Q: The target is a C_GCAxxG_C_C family protein from Thermodesulfobacteriota.

Target sequence: MEEICMDLETAALKAGQYFGNGYHCAEAVVAATLEAAGQDKVQIQAAISCATAFGGGFGKSFEEACGALSGALIAIGYFHGRKTLDESWDLPARMGDDIRQAFLEQTGTTHCRTLRDRFGEEHQMAECRILVQETTRELIRILT

Starting minibinder: QRRQRRERRHRRERNRRIIPRAAKMLASSQRELARALQQGAGAENQEKIRKARERVQFWQQRYRQRVQKDLRDQAEDLLNQ

Predicted structure:
Amino acid sequence: MEEICMDLETAALKAGQYFGNGYHCAEAVVAATLEAAGQDKVQIQAAISCATAFGGGFGKSFEEACGALSGALIAIGYFHGRKTLDESWDLPARMGDDIRQAFLEQTGTTHCRTLRDRFGEEHQMAECRILVQETTRELIRILT
Amino acid sequence: QRRQRRERRHRRERNRRIIPRAAKMLASSQRELARALQQGAGAENQEKIRKARERVQFWQQRYRQRVQKDLRDQAEDLLNQ
């Protein structure tokens, strides 16, 4: 299935490094995950571009879904999305629910606004970086 | 059986990472509240106090819930020895 080329902890830390160094949360999760799976740069950039609209919740609204979760779903689609309508979507759907449940077990909410209110302005970036790291860790577990 | 055991291990590992983070955030929220209480009674400061109290309440509840979960996990381990 997925061939992971680097240590899980290293990949999670790289996701956190990407966050705040030009990449927003959804982009950071996609970038680190595809890099950990040895994908080539063109494929990685294409997938990152699909994640751009999910920064700051949906489209910088800072309301609905946390970008880290959105990025994880995009990565699942990259690896397991249907290539034809004849294929079952059960596997990517199950993986999507798995990452959703892991995220909720950790945070209790998928809402960017709720998370930001809990973190407060002082800690928002540091705590969001941790969410990016943890989501990447859980995503790689699900994919392998 | 093997899948269920793996999932339990992952949930416990997540919980063990959550506890120290919740403790850190609780301590930070308590300091935020203490600072706001020392700054006086202005209307802007009352909003800071309200928000800080809500954060303390949330992180205190999160910490307690996760510690209780860890204790339940430990008790289950002892009963299955």

A: All structures and binding outcomes here are predictions from modeling, not measurements.

Q: What does I18L/S29T do in the binder's first helix?

A: It is predicted to be strongly deleterious. I18 packs against target Q106, while S29 has no stable partner. The variant cannot be placed reliably on the target, so contacts offer no explanation and neither mutation can be singled out.

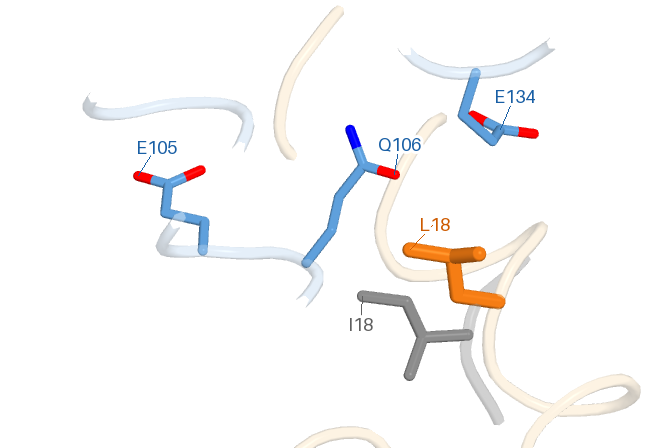
I18L near target E105, Q106 and E134, with the old side chain gray, the new one orange and target residues blue. In every panel, a dashed line is a polar contact in that particular model; the discussion ignores those that don't recur across predictions.

Q: And I18L/R21N?

A: This variant ranks better and becomes the reference. Leucine keeps the packing against target Q106. R21 forms a salt bridge with target E127 and a hydrogen bond to Q106; the shorter, neutral asparagine hydrogen-bonds to E127 instead, and both lie against I130. Binder K24 now pairs with E127, while binder E13 loses its bridge to target R141. A compact side chain may fit position 21 more easily, though this pair cannot establish that.

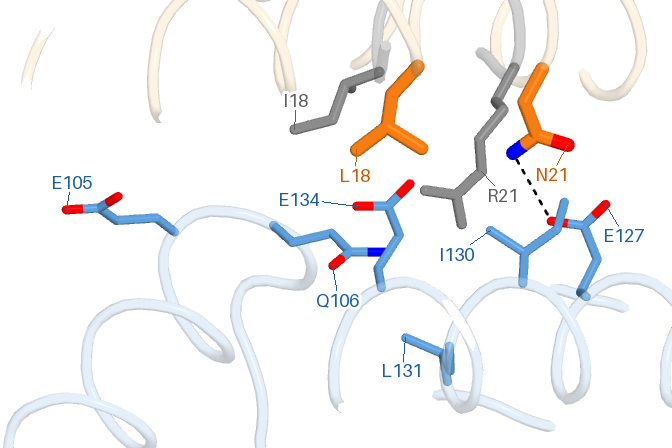
I18L/R21N near target Q106, E127, I130 and E134.

Q: What about R11M/L18E on that reference?

A: The calculation disfavors it. Position 11 only grazes target E105 with either side chain. E18 still packs on target Q106 and adds a hydrogen bond to it, but binder N21 loses its packing on I130. Placing an acid near target E134 could be costly, as could removing a positive charge near E105.

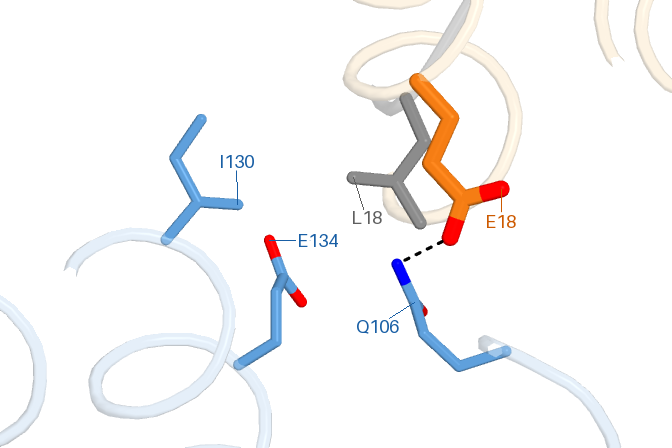
L18E near target Q106, I130 and E134.

Q: How does the conservative E7D fare?

A: It is predicted to be beneficial and joins the reference. The first-helix glutamate hardly reaches target R141, whereas aspartate makes a salt bridge with it. The charge is unchanged, so the shorter side chain probably positions its carboxylate better.

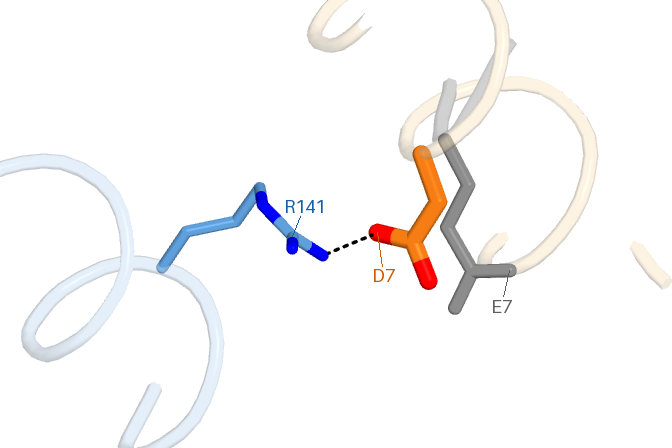
E7D beside target R141.

Q: What happens with R14M/R55E, one mutation in each helix?

A: The model finds it far less likely to bind. R14 bridges target E105 and E138 and hydrogen-bonds to the backbone of A102; R55 bonds to the backbone of target D117. No dependable pose emerges, but methionine cannot form those salt bridges, and glutamate cannot replace arginine as a hydrogen-bond donor. Either loss could matter.

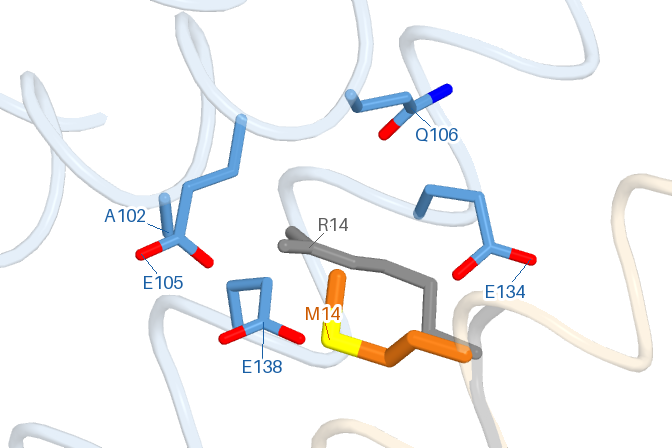
R14M, overlaid on the earlier pose, near target A102, E105 and E138.

Q: And L18E/R55Y/F58L?

A: A large predicted loss, with no trustworthy pose. The mutations alter three contacts together: L18 with target Q106, R55 with the D117 backbone, and the second-helix F58 with R118. An aromatic ring offers arginine a flat face that leucine lacks, but that is only one possible cause.

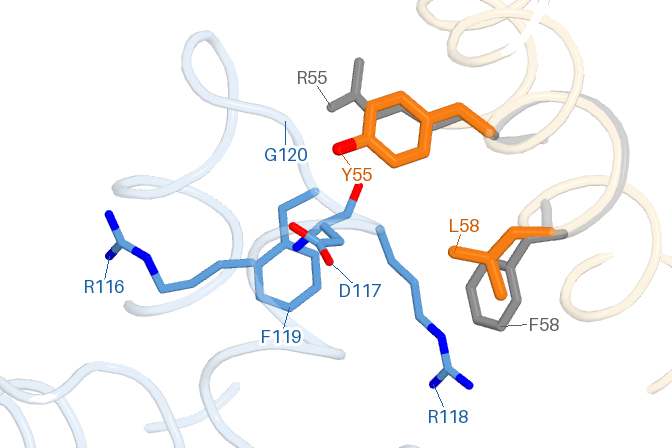
R55Y/F58L, overlaid on the earlier pose, near target D117, R118 and F119.

Q: What does N21R/Q39G give?

A: It ranks much worse. Arginine replaces the hydrogen bond to target E127 with a salt bridge and packs on I130, while position 39 stays out of steady contact. However, binder R14 loses its bond to the target A102 backbone. The arginine may shift the helix, or glycine may loosen it.

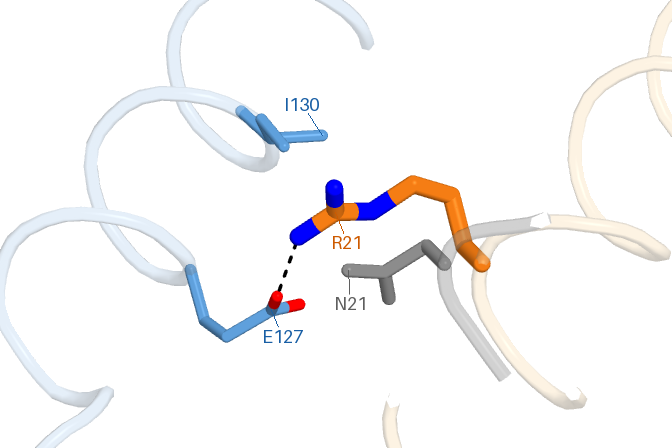
N21R beside target E127 and I130.

Q: How about R17V/R62Q?

A: The calculation strongly disfavors it. In the first helix, R17 bridges target E134 and packs on R137 despite their like charges; valine merely rests against E134. In the second, R62 bonds to the target T107 backbone, while glutamine just brushes Q106. The bridge from binder D7 to target R141 also disappears. Shorter, neutral side chains appear to give up useful polar contacts.

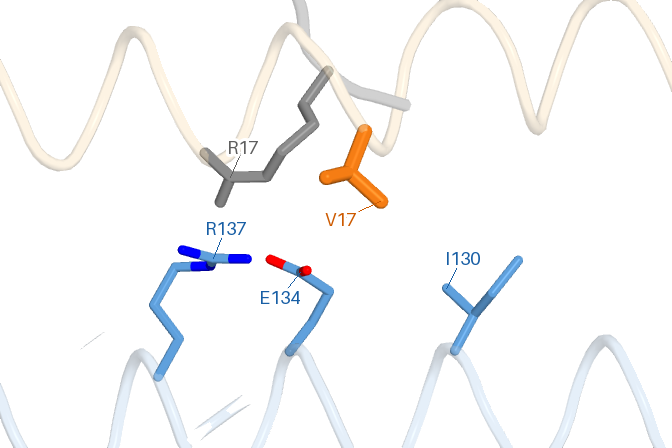
R17V near target I130, E134 and R137.

Q: What about R17I/L18I/F58W?

A: This variant is predicted to be strongly deleterious. I17 scarcely reaches target E134 and R137, losing the salt bridge, and I18 makes only glancing contact with Q106. Tryptophan preserves the packing on target R118. Binder R14 also loses its A102 bond and E138 packing, suggesting a looser first helix, though the three effects cannot be separated.

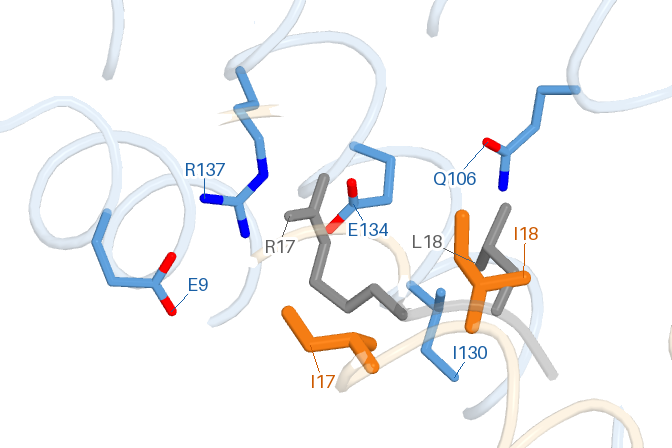
R17I/L18I near target Q106, E134 and R137.

Q: Does A43P change anything?

A: It is predicted to be neutral, and the reference stands. Neither side chain holds a target contact. Proline often disrupts helices, but this position is near the start of the second helix, where it is generally easier to accommodate.

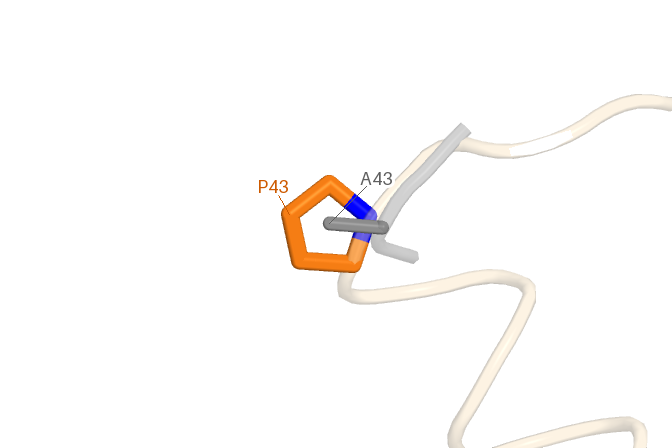
A43P, with no target residue close enough to show.

Q: And N21R alone?

A: It ranks far worse, so the loss does not require Q39G. Arginine packs on target I130 but gives up the hydrogen bond to E127, and binder R14 again loses its bond to A102. In both N21R variants, then, the longer side chain seems to disturb the fit farther along the helix, whether or not it pairs with E127.

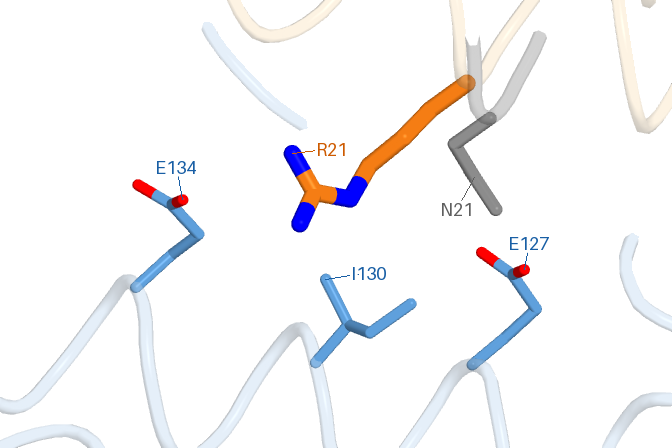
N21R near target E127, I130 and E134.

Q: What does R17D do?

A: Binding becomes much less likely, by the model. The bridge to target E134 and the packing on R137 vanish, aspartate finds no lasting partner, and the binder adopts a different pose. An acid might seem suited to R137, but aspartate is short and would repel E134. This single mutation suggests that arginine's reach and charge outweigh its repulsion from R137.

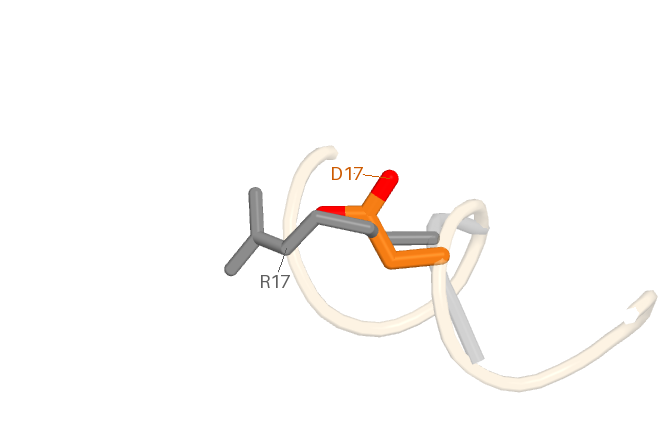
R17D, with the old binder overlaid on the new pose and no target residue close enough to show.

Q: How does F58Y/W59P/R66L fare in the second helix?

A: A large loss is predicted. F58 lies against target R118, W59 bonds to the R118 backbone and packs on F119, and R66 bonds to the Q106 backbone. The variant's placement is uncertain. Proline removes the indole and may bend the helix in its middle, making it a plausible cause, though leucine also removes a hydrogen-bond donor.

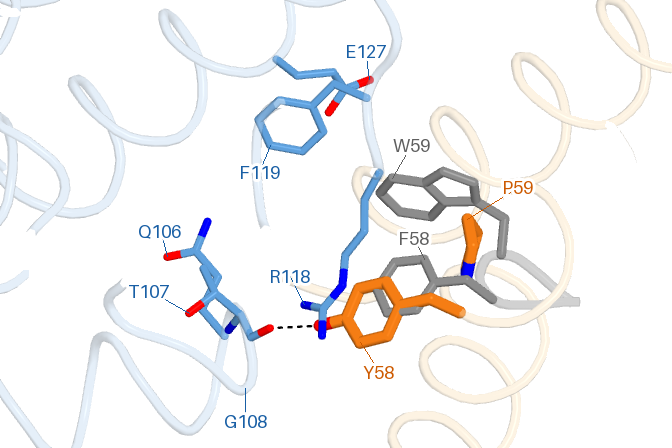
F58Y/W59P near target R118 and F119.

Q: And A27Q/A43P?

A: It ranks about level with the reference and is not kept. Neither position engages the target steadily before or after, which probably explains the tolerance.

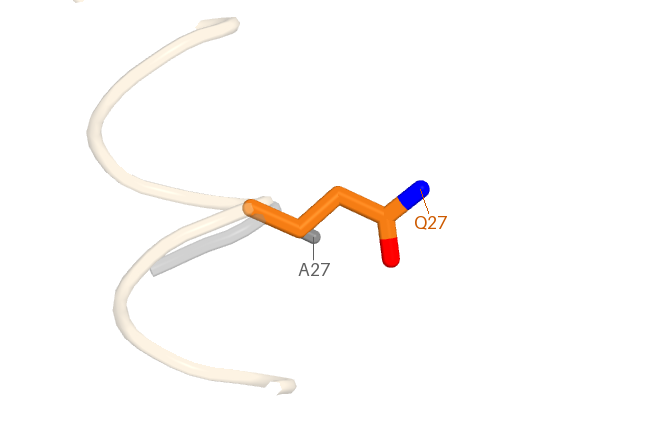
A27Q, with no target residue close enough to show.

Q: What about M25R/Q46E/I49L?

A: The calculation heavily disfavors it and yields no reliable pose. First-helix M25 nestles against target F119, H123 and E127, while positions 46 and 49 in the second helix have no steady target contacts. A charged arginine may suit that partly aromatic patch poorly, although the other mutations could affect the binder's fold.

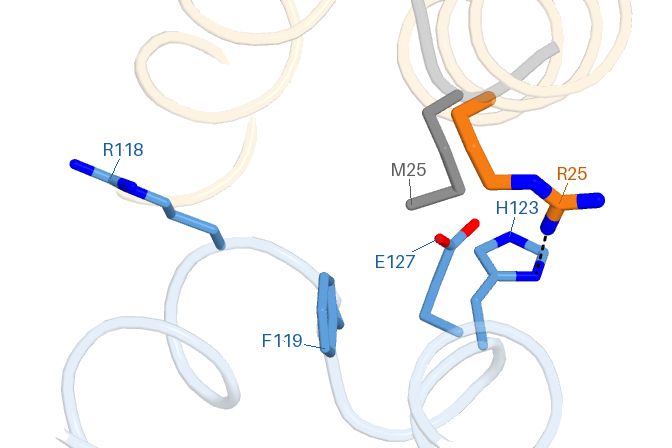
M25R near target R118, F119, H123 and E127.

Q: What does Q1N/P20S/S29T do?

A: It brings a predicted gain and becomes the reference. None of these positions, one at the terminus and two in the first helix, holds a target contact before or after. Elsewhere, binder R14 gains a bridge to target E134 and L18 packs against E134, though binder E13 approaches the like-charged target E9. Removing a mid-helix proline may let the helix settle better, but no variant isolates it.

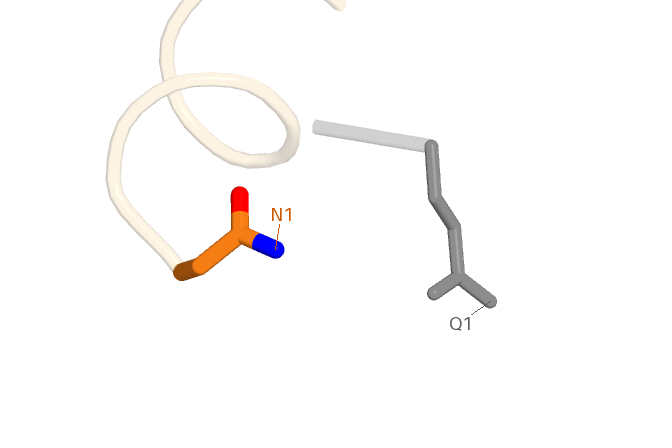
Q1N, with the old binder overlaid on the new pose and no target residue close enough to show.

Q: Which design is best overall?

A: This latest reference, which carries Q1N/E7D/L18's leucine substitution I18L together with P20S/R21N/S29T. It ranks far better than the start, and its modeled interface is confident.

Final sequence: NRRQRRDRRHRRERNRRLISNAAKMLASTQRELARALQQGAGAENQEKIRKARERVQFWQQRYRQRVQKDLRDQAEDLLNQ

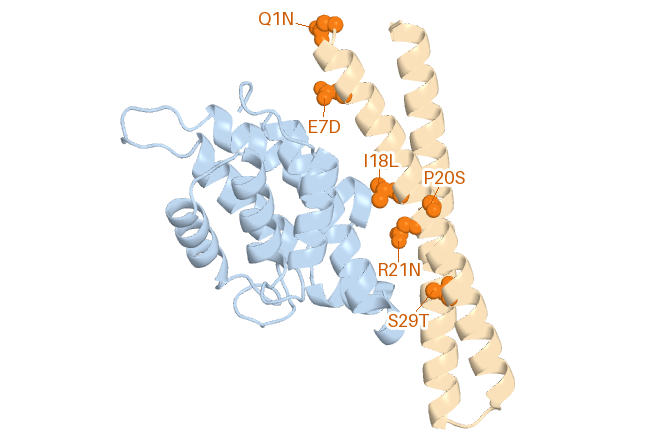
The final complex, with the target pale blue, the binder pale orange and side chains that differ from the start as orange spheres.

Q: What does this target want from a binder?

A: The predictions favor long, positive side chains facing its acidic patch: binder R14 for target E105, E134 and E138, and R17 for E9 and E134. They favor compact asparagine at 21, bonding to target E127. Aspartate at 7 also ranks better than glutamate, although its bridge to target R141 is absent from the final model.

Other preferences are less certain because they come from combined mutations. Binder L18 packs on target Q106 and E134, M25 on F119 and H123, and the aromatic F58 and W59 on R118 and F119. Binder R55 and R66 donate hydrogen bonds to the target backbone.

The clearest things to avoid are aspartate at 17 and a return to arginine at 21. Variants with a charge at 18 or 25, a hydrophobic residue at 14 or 17, or proline at 59 also rank worse, while positions 27 and 43 tolerate the changes tried.